An arginine on a helix is the landmark of this site, because both chains of the antibody reach it. The target is a bacterial RidA family protein, and the binder is an antibody Fv made of a VH and a VL domain. All that is said here about binding comes from a model's structure predictions; none of it has been tested at the bench.

Target sequence: MAQARQVFDNLRQTLAAAGCSFGDVVKVTLFLTDVSDRSRINSVRQEHFGASRPASTLVEVSALAVPGAKVEVEAIAVMPS

Starting design, VH then VL: VH: QVHLVQSGAEVKKPGASVKVSCKASGYTFTDYDIHWVRQAPGQRLEWMGWILTEYGITRYSQKFQDRVTITRDTSASTAYMELSSLRSEDTAVYYCALDTYGSKLGALSIWGQGTMVTVSS VL: DIVMTQSPDSLAVSLGERATINCKSSQNLYSSILSTNDLAWYQQKPGQPPKLLFYWASNRASGVPDRFSGSGSGTDFTLTISSLQAEDVAVYYCHQDRSLPYTFGGGTKVEIK

Modelled complex:
Amino acid sequence: MAQARQVFDNLRQTLAAAGCSFGDVVKVTLFLTDVSDRSRINSVRQEHFGASRPASTLVEVSALAVPGAKVEVEAIAVMPS
Amino acid sequence: QVHLVQSGAEVKKPGASVKVSCKASGYTFTDYDIHWVRQAPGQRLEWMGWILTEYGITRYSQKFQDRVTITRDTSASTAYMELSSLRSEDTAVYYCALDTYGSKLGALSIWGQGTMVTVSS
Amino acid sequence: DIVMTQSPDSLAVSLGERATINCKSSQNLYSSILSTNDLAWYQQKPGQPPKLLFYWASNRASGVPDRFSGSGSGTDFTLTISSLQAEDVAVYYCHQDRSLPYTFGGGTKVEIK
Repeated sequence: MAQARQVFDNLRQTLAAAGCSFGDVVKVTLFLTDVSDRSRINSVRQEHFGASRPASTLVEVSALAVPGAKVEVEAIAVMPS
Repeated sequence: QVHLVQSGAEVKKPGASVKVSCKASGYTFTDYDIHWVRQAPGQRLEWMGWILTEYGITRYSQKFQDRVTITRDTSASTAYMELSSLRSEDTAVYYCALDTYGSKLGALSIWGQGTMVTVSS
Repeated sequence: DIVMTQSPDSLAVSLGERATINCKSSQNLYSSILSTNDLAWYQQKPGQPPKLLFYWASNRASGVPDRFSGSGSGTDFTLTISSLQAEDVAVYYCHQDRSLPYTFGGGTKVEIK
């Protein structure tokens, strides 16, 4: 599976375990080892968030902890009432 | 309808600067990034750089790094490319192009009409 | 920089015949981010901006006729026009967006024989 799709699928599962969806996310942080991959990540991000516009931070890092990883995503969600 | 409109043709002398504008319409400006590509007469297309419109981050081709500045004004939905210390070999058509990679439209699917910059003494 | 080499530089083909354009990259264009070969094809007619034909080597852009096909992977890519039409007279460019700086091939001028 493509790395971009895997990290967002993992995030979806984590959100679901907390009773949340991508619509409940208020903040997202994208970590890339190469910022030129941002346009590729953007397609997957738009697929999951749709019309939602969480606050978004993009960071280029020298490496990620998992060997071979090029992208990681984390989010802050507000639980639905 | 997604649309990129560039500023008009320019004639410059060697050593001058040129600033080309690229006005975007038909979409939320910060959703897609903008590339600048030039083409000298009879030559191949040459990528100059891009700007992440959401963040303002730029990357330039090393060839142009010392002379090119790409900026944007999000309130005006407009990107700019400024090339300084112009030489005759900078005579070219300059294009802005929309990076639609993040959509189903693909790579650089939307291009401005081009801006001819002529550098002559 | 990734060097993109197109062959031939020019091609004269009779109407209705097959035109084949090759593109070779100096580095592998596969990206694991989306599991894609990051190669695009553009058509350019005089006085016009480039028009996208294919992205990810073989994905057809909107409005591109079925007679065009893109194929290949890794370092070797092909654009084929199965039955050349008069309106297909243009210069064709391959383009990599795998690594900065993004680069174009030298172009292949397609003419009617």

Numbering runs sequentially along each chain. The landmark is target R40, which lies in a helical stretch with R38 and R45; R53 and K70 add more positive charge from nearby loops. The starting design meets this surface with acids: VH D31, D33 and E54, and VL D38 and D97. Around them, VH Y55 covers target R38, T57 and L58, VH R59 pairs with the target's one acid here, E60, and VL S32 and I33 hydrogen-bond through their backbones to target Q3. Each candidate below is compared with the baseline, the best design so far.

### Candidate 1: VH D31H + Y101D + K104R

In CDR-H1, VH D31 forms a salt bridge with target R53 and a backbone hydrogen bond to N42. In CDR-H3, VH Y101 lies against target S39 and R40, while VH K104 has no steady contact. For binding to the target, the trio is predicted to be strongly detrimental, and the baseline stays. The model gives no reliable placement for the new side chains, so their contacts can't be read. One plausible factor is that D31H removes a full negative charge facing an arginine, but the three replacements aren't separated.

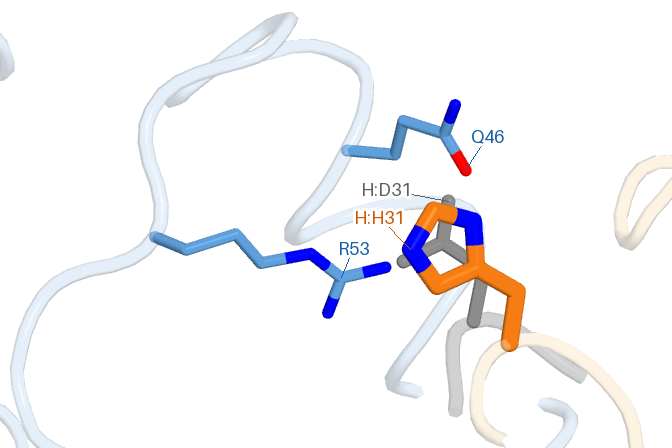
Close-up of VH D31H with target Q46 and R53, the old side chain in gray, the new one in orange and the target's residues in blue. Only one of the repeated predictions is pictured each time, with dashes for its possible hydrogen bonds; a bond that most other predictions lack is treated as absent in the text.

### Candidate 2: VH L52Y + Y55I, VL S35N

Two of these positions are in CDR-H2. VH L52 rests on target R38, and VH Y55 covers R38, T57 and L58 while hydrogen-bonding to S56. VL S35, in CDR-L1, sits only at the edge of target M1 and A2. Carrying all three replacements, the binder is predicted to be impaired in binding relative to the baseline, which stays. Y52 still rests on R38 and N35 now reaches A2, but I55 loses steady contact, and the salt bridges from VH E54 to target R38 and R45 disappear. Isoleucine has neither the ring nor the hydroxyl of tyrosine, which probably contributes.

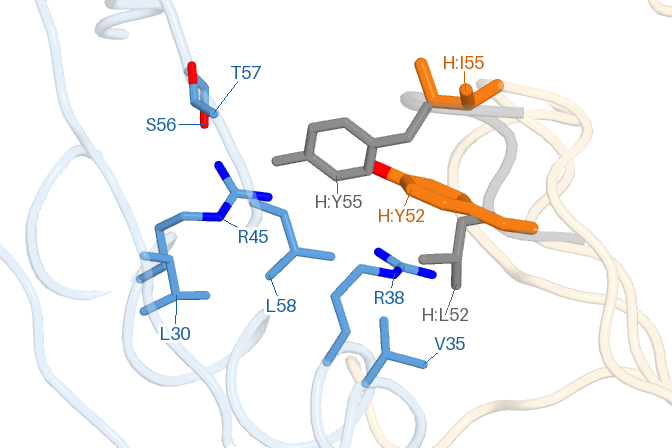
Close-up of VH Y55I and L52Y with target L30, V35, R38, R45, S56, T57 and L58.

### Candidate 3: VH D33E + R59I

VH D33, in CDR-H1, forms a salt bridge with target R38; VH R59, in CDR-H2, forms one with target E60. From what the model says, D33E + R59I likely diminishes binding by a large margin, so the baseline stays. The new contacts can't be placed reliably. D33E keeps the negative charge, whereas R59I gives up a positive charge opposite an acid, a likely but unproven source of the loss.

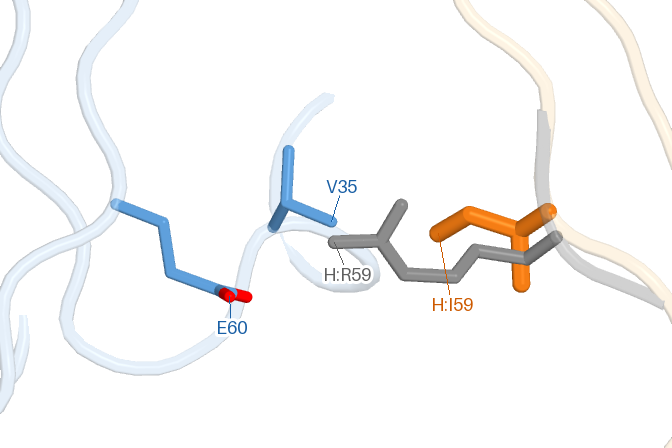
Close-up of VH R59I, laid onto the earlier design's pose, with target V35 and E60.

### Candidate 4: VH L52A

VH L52 is tested alone here, starting from its contact with target R38. The L52A variant is predicted to bind the target better, and it becomes the baseline. A52 only grazes R38, while neighboring VH D33 now lies against that arginine as well as pairing with it. Perhaps the smaller side chain leaves more room for the acid.

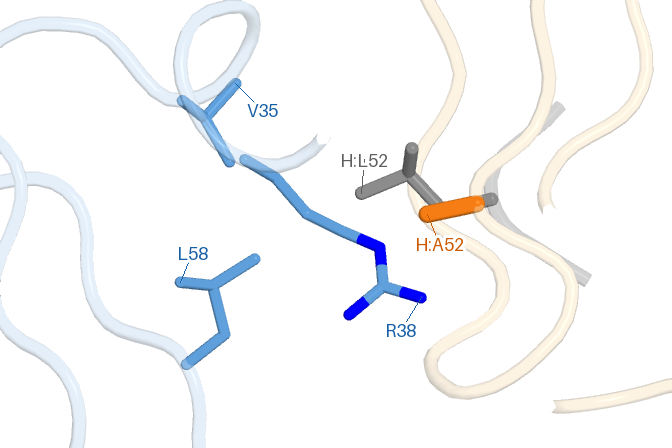
Close-up of VH L52A with target V35, R38 and L58.

### Candidate 5: VH T28I + A52L, VL Y102F

VH T28, in CDR-H1, makes slight contact with target R53, and VH A52 makes slight contact with R38. VL Y102, in CDR-L3, hydrogen-bonds to target R40. A52L restores the leucine of the starting design. For binding to the target, the trio is predicted to be highly beneficial, and all three replacements are carried forward. I28 still makes only slight contact, L52 rests on R38 again, and F102 gives up its hydrogen bond to lie against S36. Elsewhere, VH D99 gains a hydrogen bond to target S39 and the backbone of VL L100 gains one to S36. These gains may explain the improvement, but no single replacement can claim it.

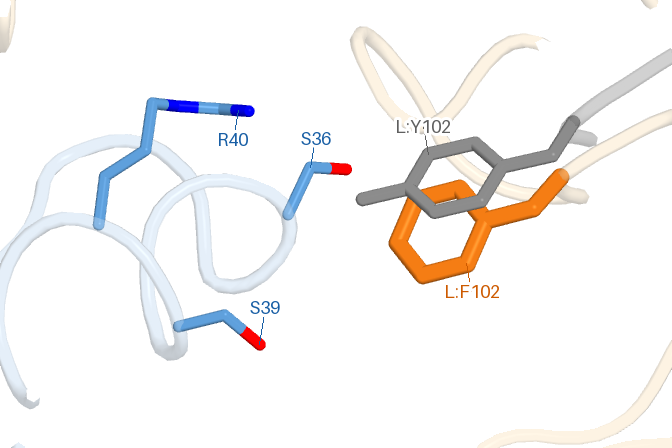
Close-up of VL Y102F with target S36, S39 and R40.

### Candidate 6: VH Y55L, VL T36S + R98K

VH Y55 covers target R38, S56, T57 and L58 and hydrogen-bonds to S56. VL T36 grazes target R40. VL R98 hydrogen-bonds to R40 through its backbone, although its own positive charge sits near those of R40 and K70. Carrying this trio, the binder is predicted to be severely impaired relative to the baseline, which stays. L55 keeps only L58, S36 on VL has no steady contact, and K98 loses the backbone hydrogen bond. The smaller, nonpolar leucine covers less than tyrosine does, a probable part of the loss.

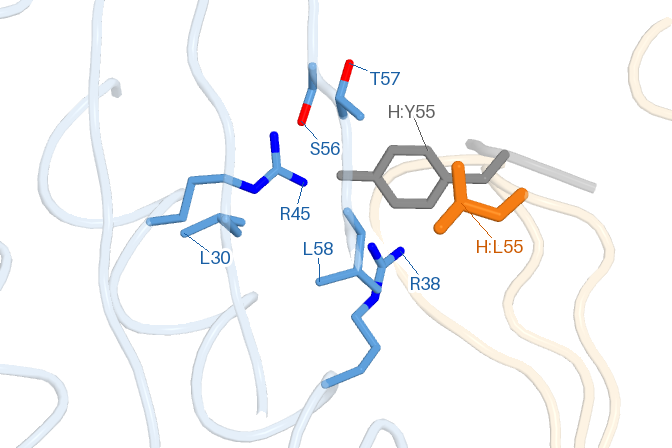
Close-up of VH Y55L with target L30, R38, R45, S56, T57 and L58.

### Candidate 7: VH D31S, VL D38E

VH D31 pairs with target R53, and its backbone hydrogen-bonds to N42 and Q46. VL D38, in CDR-L1, lies against target R40 and forms a salt bridge with it. From what the model says, D31S + D38E likely diminishes binding greatly, and the baseline stays. S31 keeps the backbone bonds but offers R53 a hydrogen bond in place of a salt bridge, and E38 keeps its pairing with R40. The backbone bonds from VL S32 and I33 to target Q3 are lost. Losing the charge at VH 31 may hurt, but this pair can't show how much.

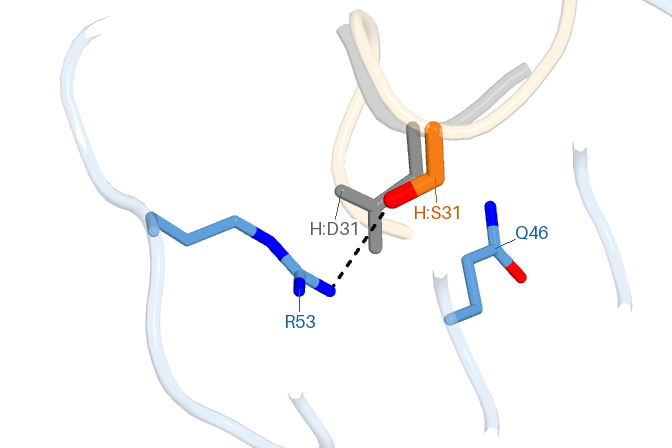
Close-up of VH D31S with target Q46 and R53.

### Candidate 8: VL D38E

Now the VL replacement stands alone, at the same salt bridge with target R40. The D38E variant is predicted to bind the target far worse, so the baseline stays. Glutamate makes the same direct contacts as aspartate. Nearby, VL S32 loses its backbone bond to target Q3 and VL S31 no longer rests on R40. The longer side chain may disturb the loop, though the contacts don't fully account for so large a drop.

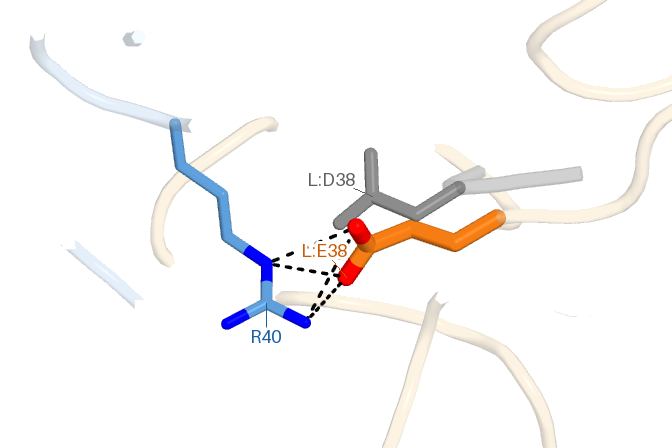
Close-up of VL D38E with target R40.

### Candidate 9: VL D97H

VL D97, in CDR-L3, hydrogen-bonds to target R40 through its backbone. For binding to the target, D97H is predicted to be detrimental, and the baseline stays. H97 keeps that backbone bond, but the one from VL L100 to target S36 is lost. Replacing an acid with histidine also removes negative charge beside an arginine, which is a reasonable explanation.

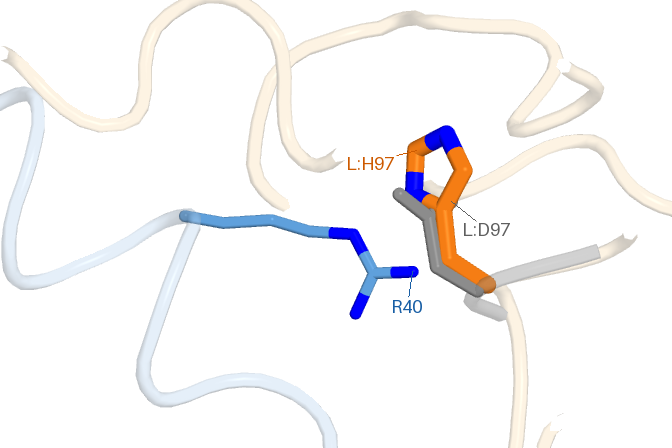
Close-up of VL D97H with target R40.

### Candidate 10: VL N37I + D38E

VL N37 has no steady contact with the target, and its neighbor VL D38 holds target R40. Carrying both replacements, the binder is predicted to be improved in binding relative to the baseline, and both are carried forward. I37 still touches nothing steadily, and E38 keeps the salt bridge. D38E alone is predicted to do badly on this same background, so the gain belongs to the pair. The contacts don't explain it.

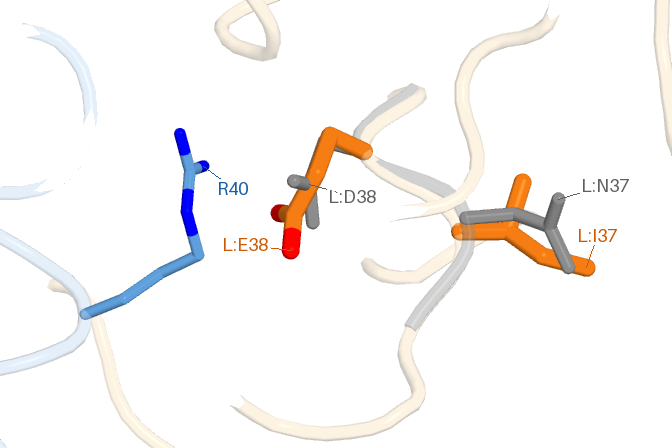
Close-up of VL D38E and N37I with target R40.

### Candidate 11: VL S99N + F102D

Both positions are in CDR-L3: VL S99 grazes target S36, and VL F102 lies against it. From what the model says, S99N + F102D likely diminishes binding by a large margin, and the baseline stays. Neither N99 nor D102 keeps a steady contact, and VL S31 lets go of target R40. Swapping an aromatic ring for a small charged group probably costs contact surface, though the two replacements aren't separated.

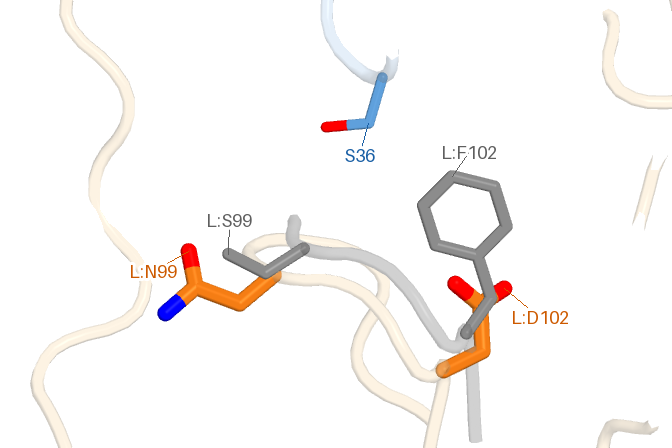
Close-up of VL F102D and S99N with target S36.

### Candidate 12: VL R98K

VL R98 offers a backbone hydrogen bond to target R40 while its positive charge sits near R40 and K70. The R98K variant is predicted to bind the target about as well as the baseline, which stays. K98 keeps the backbone bond. One positive side chain replaces another, which fits the lack of change.

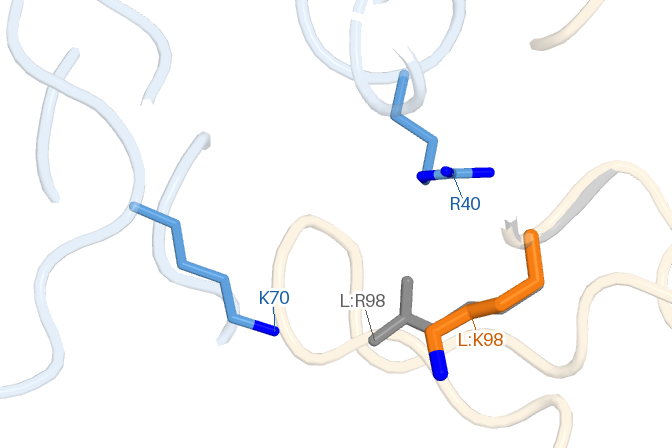
Close-up of VL R98K with target R40 and K70.

### Candidate 13: VL S32E

VL S32 hydrogen-bonds to target Q3 through its backbone and to K70 as well. For binding to the target, S32E is predicted to be neutral, and the baseline stays. E32 keeps the bond to Q3 and forms a salt bridge with K70. The added pairing looks favorable, yet it brings no predicted gain; perhaps the cost of stripping water from two charged groups offsets it.

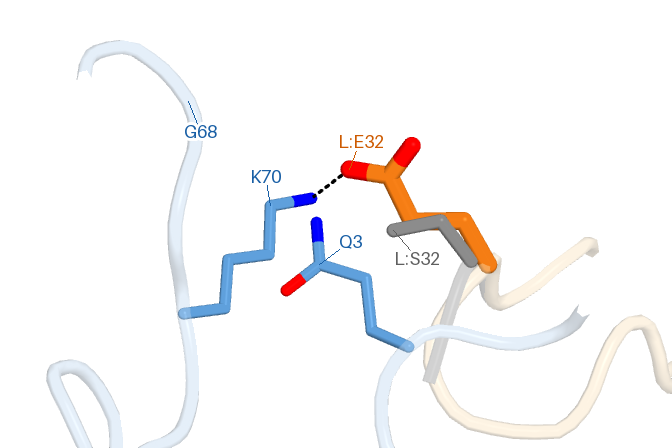
Close-up of VL S32E with target Q3, G68 and K70.

### Candidate 14: VH R59I

VH R59 lies against target V35 and forms a salt bridge with E60. Carrying R59I, the binder is predicted to be impaired in binding relative to the baseline, which stays. I59 still covers V35 but can't pair with E60. The lost charge pairing is the likely reason.

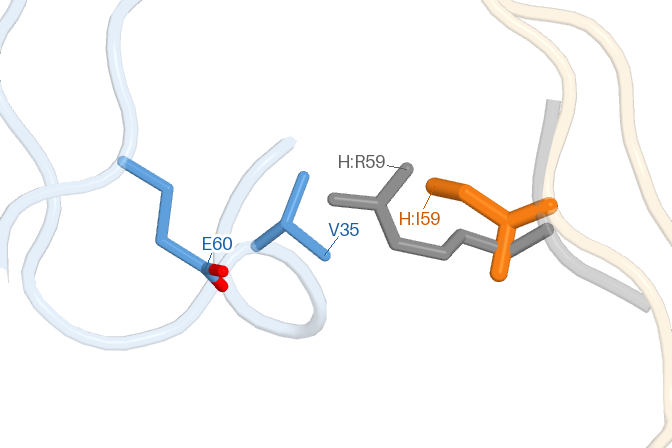
Close-up of VH R59I with target V35 and E60.

### Candidate 15: VH D99T, VL I33T

VH D99, in CDR-H3, hydrogen-bonds to target S39. VL I33 bonds through its backbone to target Q3 and A4 and covers D37, R40, I41 and K70. From what the model says, D99T + I33T likely diminishes binding greatly, and the baseline stays. T99 loses its steady contact. T33 keeps the backbone bonds and gains hydrogen bonds to D37 and K70, but VL S31 lets go of R40. Threonine is less greasy than isoleucine, which may matter, but the pair leaves the blame unassigned.

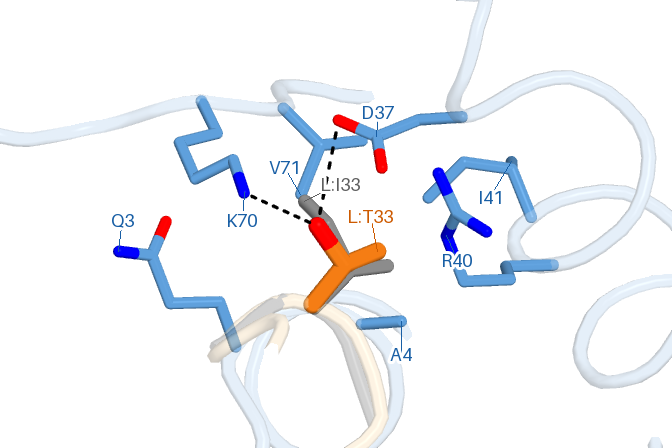
Close-up of VL I33T with target Q3, A4, D37, R40, I41, K70 and V71.

### What this target wants

The overall best is the design from candidate 10. It differs from the start by VH T28I and VL N37I + D38E + Y102F, and is predicted to bind far better than the start.

Final design, VH then VL: VH: QVHLVQSGAEVKKPGASVKVSCKASGYIFTDYDIHWVRQAPGQRLEWMGWILTEYGITRYSQKFQDRVTITRDTSASTAYMELSSLRSEDTAVYYCALDTYGSKLGALSIWGQGTMVTVSS VL: DIVMTQSPDSLAVSLGERATINCKSSQNLYSSILSTIELAWYQQKPGQPPKLLFYWASNRASGVPDRFSGSGSGTDFTLTISSLQAEDVAVYYCHQDRSLPFTFGGGTKVEIK

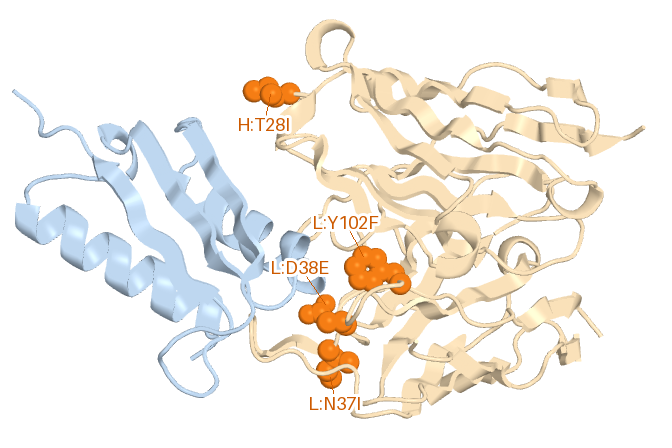
The whole final complex, with the target in pale blue, the binder in pale orange, and the side chains that differ from the start as orange spheres.

The predictions favor acids facing the target's arginines. VH D31 meets R53, VH D33 and E54 meet R38, and VL 38 meets R40. Removing the acid at VH 31 goes badly both times, though always alongside other replacements. At VL 97 an acid is favored over histidine. At VL 38 the charge alone isn't enough: glutamate does well only with isoleucine at VL 37.

The predictions also favor a positive side chain at VH 59, opposite E60, and a large aromatic at VH 55, where isoleucine and leucine both appear in weaker combinations. At VL 102 phenylalanine belongs to the best design, while aspartate appears in a much weaker pair. VH D99 and VL I33 are best kept, with the doubt that they were changed only together.

Some positions are tolerant: VL 98 accepts arginine or lysine, and VL 32 accepts serine or glutamate. VH 52 remains unsettled, since alanine helps in one background and leucine returns within a better trio. What to avoid, on these predictions, is giving up charge opposite a charged partner, shrinking the tyrosine at VH 55, or assuming that a preserved contact means preserved binding.